# Editing a nanobody against a DUF86 protein

The target is a bacterial DUF86 domain-containing protein.

Target sequence: MERIRQKIGRINEHLSIIRAIKDDCSRKFAVDPIYRGALLHYLYLLSDGCIVLAELVIKHKGLRLPQSYAESFDILGESKVLDEDFAYRFASIAGFRNFLAHDYEKIDQEVICGAIMNSLNDVDIFLQHIRKSMGLVG

Starting nanobody, numbered sequentially along the chain: EVQLVESGGGLVQPGGSLTLSCAASGSTSGIDRMAWYRQAPGKKRELVAGISRSGSTIYMDSVKGRFTISRDNAKNSVYLQMNSLRAEDTAVYYCAAISIYIFSGLYWGQGTLVTVSS

Computed backbone of the complex, before any changes:
Amino acid sequence: MERIRQKIGRINEHLSIIRAIKDDCSRKFAVDPIYRGALLHYLYLLSDGCIVLAELVIKHKGLRLPQSYAESFDILGESKVLDEDFAYRFASIAGFRNFLAHDYEKIDQEVICGAIMNSLNDVDIFLQHIRKSMGLVG
Amino acid sequence: EVQLVESGGGLVQPGGSLTLSCAASGSTSGIDRMAWYRQAPGKKRELVAGISRSGSTIYMDSVKGRFTISRDNAKNSVYLQMNSLRAEDTAVYYCAAISIYIFSGLYWGQGTLVTVSS
Repeated sequence: MERIRQKIGRINEHLSIIRAIKDDCSRKFAVDPIYRGALLHYLYLLSDGCIVLAELVIKHKGLRLPQSYAESFDILGESKVLDEDFAYRFASIAGFRNFLAHDYEKIDQEVICGAIMNSLNDVDIFLQHIRKSMGLVG
Repeated sequence: EVQLVESGGGLVQPGGSLTLSCAASGSTSGIDRMAWYRQAPGKKRELVAGISRSGSTIYMDSVKGRFTISRDNAKNSVYLQMNSLRAEDTAVYYCAAISIYIFSGLYWGQGTLVTVSS
């Protein structure tokens, strides 16, 4: 339980940092390597943190072992920790994390600044469902 | 952007079969999961079946054993074989694609109508 609470706190911290800098993305991403490096790093930490949190909840609830990072979210959907439709869609964060880890030089500004920034609210939804399932406040 | 074009809908008798097809085009490199959703009149759109790039599948309980989802990664296409159709399968069926770049969001097709009626 303590590790789950700490991971939720770390995810919220990374969310806050990303949100503080996200509005500069269109202007800075292509031309400011410090800005680009910070944004991509925190996006990696955010996505990796969500995967780790899913695995911690699976272990805490004694659910079946996942065979991939994406399957962790499917398991949480099956167990009703997450809404099944949300879990199916959110599982793509595993692929996003792997993309950031292995293909970062192919990252397109339009993808990062447009599409992914609109998905940050879904991390809040993920955390809300985890908190509710675990009986945590806030 | 990703564009999805469905085909194969139509009118069919109860107990009949249809195959739906969906082709993805545009910026398809980030597509991992594809799915079929359906929406009956006055109801919420619901996930029917999904398939990952690796071939892992999920199905809603009411279609298990009757519907089969499959995919051709080289063509960026997904298929839904619908057998033993029932009146309650009547809906607009939507192809959906999930990109790793917009996690939890979907690209949608325009939909294809399936009507099961005697």

All structures and changes in binding described here are computed predictions, untested by measurement.

## The CDR3 loop

What happens with S54G in the nanobody's CDR2 and F103L in its CDR3? The pair is predicted to be tolerated, and the starting design remains the template, the best design so far and the basis of the next variant. Position 54 has no steady contact either way. F103 nestles against target F90, I93, F96, S119 and V123, while leucine keeps I93 and S119 and adds I116, perhaps preserving enough nonpolar contact.

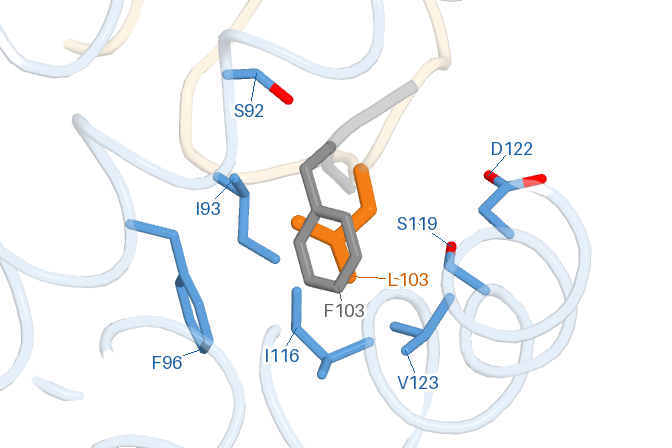
F103L, with the old side chain gray, the new one orange, and target residues including I93, F96, I116 and S119 blue. Only one of the repeated predictions is pictured each time, with dashes for its possible hydrogen bonds; the text counts only contacts that most of the models share.

Does shrinking CDR3 side chains with I100V and S104G matter? Predicted affinity is about the same, so the template stays. Valine still meets target G95 but falls short of F96 and F99. Glycine gives up serine's contacts with target F90 and D122, though its backbone bonds to S92 as well as R89, which may compensate.

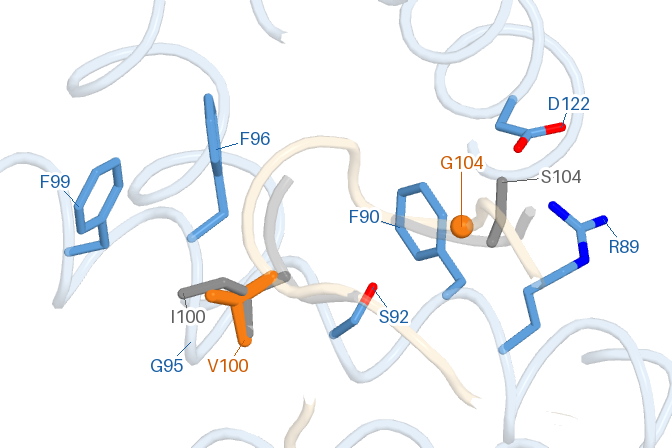
S104G and I100V, with target R89, S92, G95, F96 and D122.

What if I100V comes with I98E and F103H instead? This variant comes out far behind in the prediction and is dropped. It cannot be placed reliably on the target, so its contacts are unknown. In the template, I98 lies against target Y88 and R89, and F103 sits among largely hydrophobic residues. Burying a charge and a polar ring there is plausibly costly, but no single edit can be blamed.

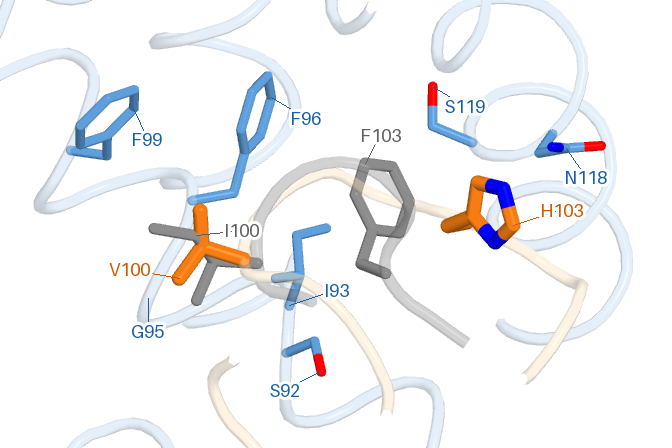
F103H and I100V, with target I93, G95, F96, F99 and S119.

How does I98Y fare alone? It is predicted to diminish binding, and isoleucine stays. Both side chains rest on target Y88 and R89, so the contacts do not explain the loss. The larger ring may simply fit less comfortably.

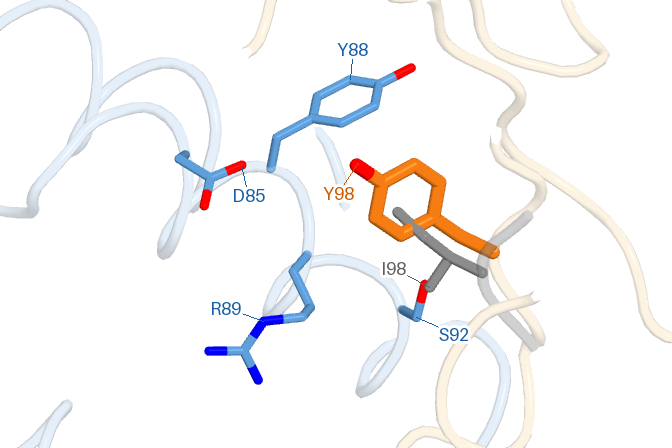
I98Y, with target D85, Y88, R89 and S92.

What does removing a hydroxyl with Y101F do? The edit is predicted to be advantageous and enters the template. Either ring lies against target F99 and V111. Those partners are nonpolar, so phenylalanine probably keeps the useful packing without the cost of drawing a hydroxyl out of water.

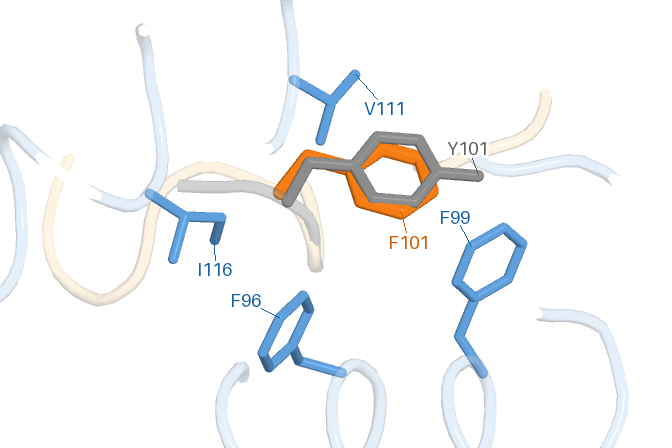
Y101F, with target F96, F99, V111 and I116.

## CDR1 and CDR2 alongside CDR3

How does the complex respond to I58R in CDR2 with S99D and S104A in CDR3? Together they are predicted to stabilize it, and all three are carried forward. Arginine keeps isoleucine's contact with target Y88 and adds salt bridges to D74 and E84, as suits a long side chain with a positive tip. Position 99 only grazes target S92, before and after. Alanine loses serine's side-chain hydrogen bond to target D122 but keeps the backbone bond and the packing against F86, R89, F90 and D122. The salt bridges are an appealing explanation, although this variant does not isolate them.

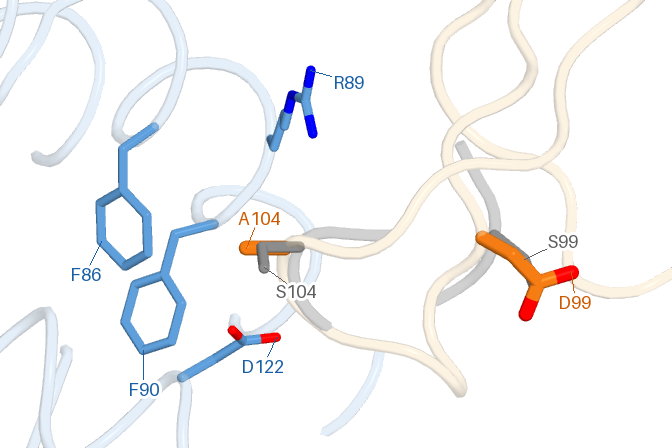
S104A and S99D, with target F86, R89, F90 and D122.

What follows from R33Y in CDR1 combined with I98L and F101S? Predicted affinity is far lower, and the template is unchanged. No dependable bound arrangement emerges, leaving only the old contacts as clues. R33 forms a salt bridge with target D74 and a hydrogen bond to the Y88 backbone, I98 rests on target Y88 and R89, and F101 covers target F96, F99, V111 and I116. Removing the charge and the ring while reshaping position 98 may weaken several anchors at once.

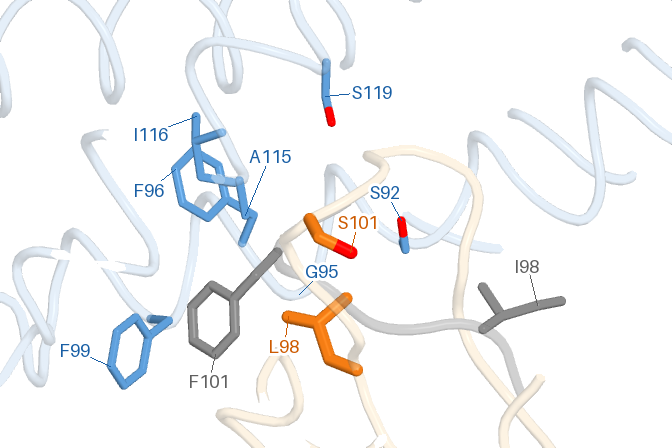
F101S and I98L, with target S92, F96, F99 and I116.

Does S56R in CDR2 make a difference? It comes out level in the prediction and is not adopted. Serine has no steady partner and arginine merely brushes target Q67, suggesting a position at the edge of the interface.

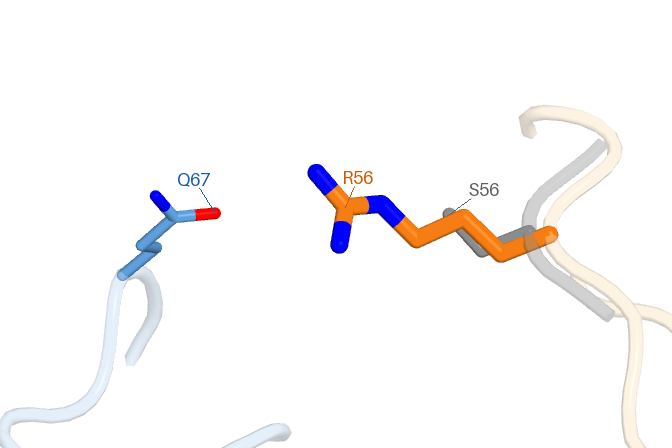
S56R, with target Q67.

What about swapping an acid for its amide with D99N in CDR3? This is predicted to be damaging, so aspartate remains. Both residues only skim target S92, which leaves the result unexplained. Since they are similar in size, the charge may matter, through longer-range attraction or the shape of the loop.

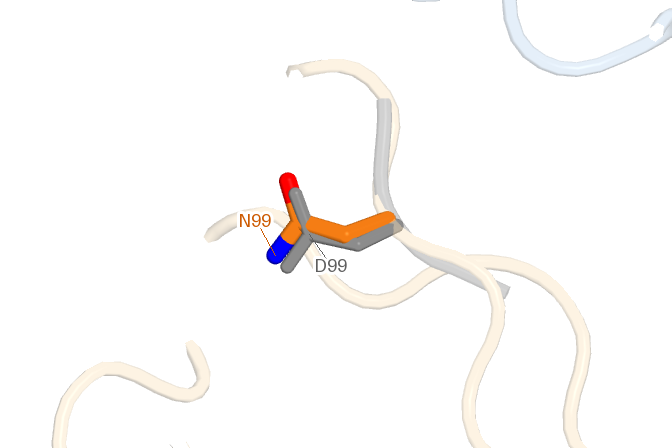
D99N, with no target residue close enough to be drawn.

Where do I102V and A104S leave the design? It falls far behind in the prediction, and neither edit is kept. Position 102 touches the target only lightly with either residue. Serine regains its side-chain hydrogen bond to target D122 but loses packing on F90, and binder F103 loses its packing on D122. An added hydrogen bond may not repay poorer packing, though such modest shifts hardly account for so large a drop.

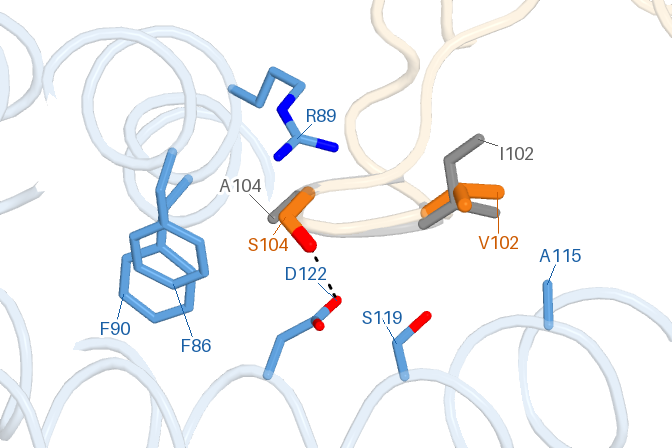
A104S and I102V, with target F86, R89, F90, A115, S119 and D122.

And if I102R is paired with L106A, also in CDR3? The pair is predicted to boost binding and joins the template. Where isoleucine made only glancing contacts, R102 has a backbone hydrogen bond to target S119. Alanine largely gives up leucine's contact with target R89, while binder A104 gains a backbone bond to that residue. R102 forms no salt bridge, so the benefit may lie in how the loop settles, and either edit could be responsible.

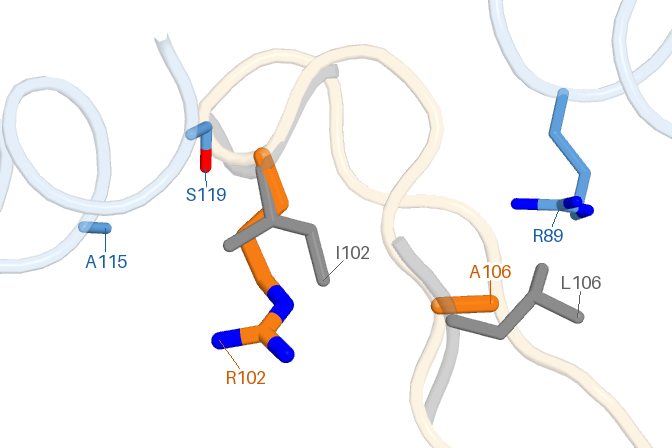
I102R and L106A, with target R89, A115 and S119.

What does M34Y in CDR1 change? It is predicted to be tolerated, without displacing the template. A faint contact with target Y88 becomes a backbone hydrogen bond. Target S92 meanwhile gains a hydrogen bond with binder D32 and loses one with binder F103, so the changes may roughly cancel.

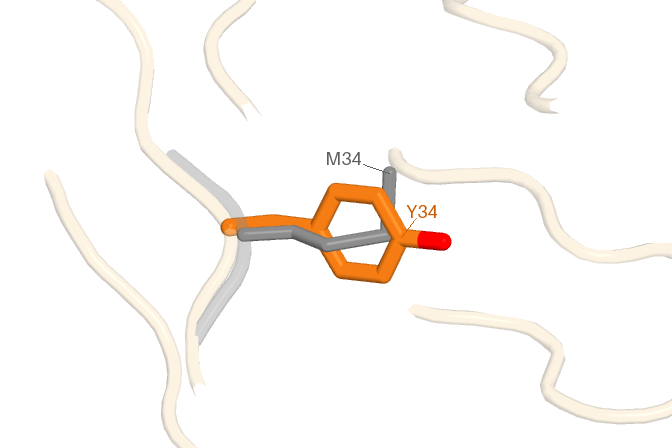
M34Y, with no target residue near enough to appear.

## CDR3 positions 100 to 105 and the base of CDR2

How do I100V and G105L behave together? Predicted affinity is lower, and both are set aside. The contacts offer no explanation: position 100 still meets target G95 and F96, and position 105 still grazes target R89 and D122. Because I100V was tolerated in an earlier pairing, suspicion leans toward losing the flexible glycine, although the template has changed since then.

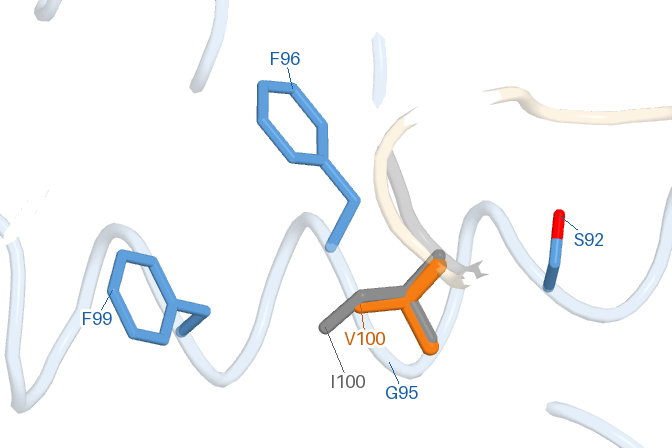
I100V, with target S92, G95, F96 and F99.

What is the effect of I51P in CDR2 with A104V? The combination is predicted to destabilize the complex and is not retained. Proline keeps the backbone bond to target Y88, and valine keeps alanine's partners. Elsewhere, binder R33 trades its salt bridge with target D74 for a hydrogen bond to S92, binder F103 loses its bond to S92, and binder R53 settles against target A70 and A91. A stiffer backbone or a bulkier side chain may be nudging the whole nanobody.

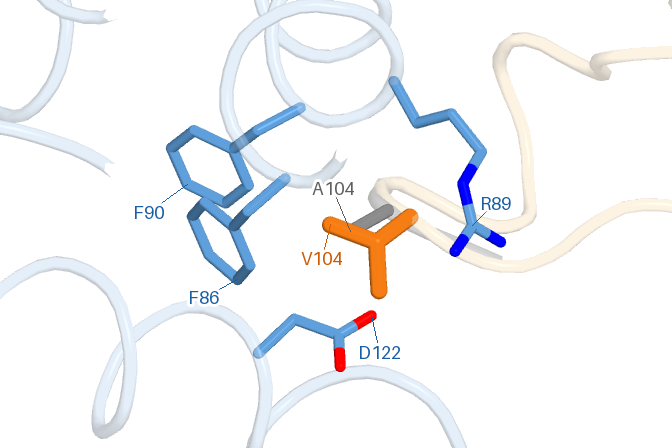
A104V, with target F86, R89, F90 and D122.

What does F103L do by itself on this template? Predicted affinity hardly moves, and phenylalanine stays. Leucine holds on to target I93 and S119 and the backbone bond to S92, but lets go of F90, F96, I116, D122 and V123. Even a widely connected ring can apparently be replaced by a smaller hydrophobic group.

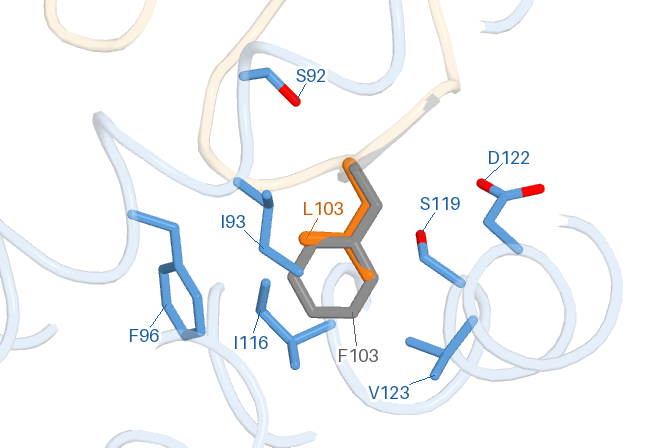
F103L, with target S92, I93, F96, I116, S119 and V123.

How does G50F in CDR2 combine with R102D? The variant is predicted to be severely damaging, and the template stands. The new ring presses on target Y88, which glycine only brushed, and binder I51 loses its backbone bond there. Binder R58 exchanges target E84 for E78 and approaches the positively charged target R64. D102 meets target A115 but lacks the backbone bond to S119. Crowding around Y88 and a disturbed CDR3 could both contribute.

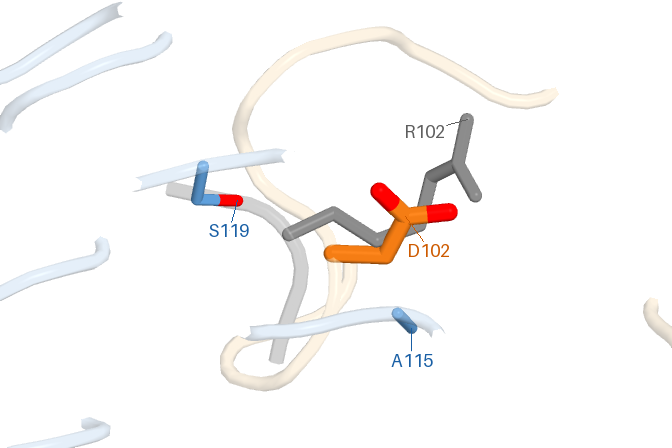
R102D, with target A115 and S119.

What happens when G105P puts proline into CDR3? It comes out behind in the prediction, so glycine is kept. Either residue makes only light contact with target R89 and D122, but neighboring binder A104 loses its packing against R89. Taken with the leucine variant, this suggests that the loop benefits from glycine's small size or backbone freedom.

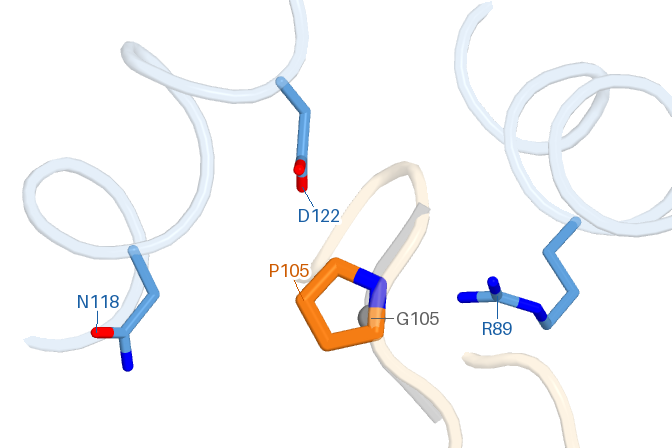
G105P, with target R89, N118 and D122.

## The whole interface

The best design carries I58R, S99D, Y101F, I102R, S104A and L106A. It comes out far ahead of the starting nanobody in the prediction, and its interface is modelled with confidence.

Final sequence: EVQLVESGGGLVQPGGSLTLSCAASGSTSGIDRMAWYRQAPGKKRELVAGISRSGSTRYMDSVKGRFTISRDNAKNSVYLQMNSLRAEDTAVYYCAAIDIFRFAGAYWGQGTLVTVSS

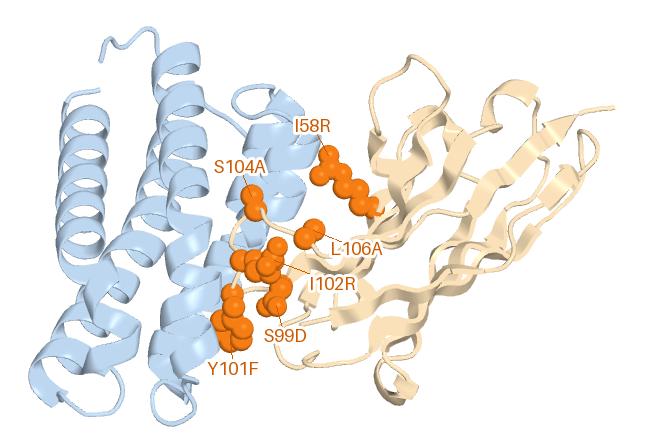
The final complex, with the target pale blue, the binder pale orange and the side chains that differ from the start as orange spheres.

The predictions favor a binder that lays nonpolar CDR3 side chains across the target's helices. Binder I100 covers target G95 and F96, and position 101 prefers phenylalanine to tyrosine against target F99 and V111. Position 103 accepts phenylalanine or leucine beside target I93. A small alanine at 104 appears to suit target F86, R89, F90 and D122, although it, like binder R58, R102 and A106, is judged only alongside other edits. Binder D99 and G105 seem worth keeping despite their scant contact.

Around target Y88, the favored design has isoleucine rather than tyrosine at 98, packing from binder L47 and a backbone bond from binder I51. The nearby acids meet positive or polar partners: binder R33 and R58 pair with target D74, R58 also with target E84, and the binder's framework residues Y37 and R45 with target D85.

The predictions disfavor proline at 105, asparagine in place of D99, and combinations that put polar or charged groups at binder positions 98, 101 or 103. Variants carrying a bulky residue at 50 or 105, proline at 51, or valine or aspartate at 102 also fall behind, though each shares the blame with a companion edit.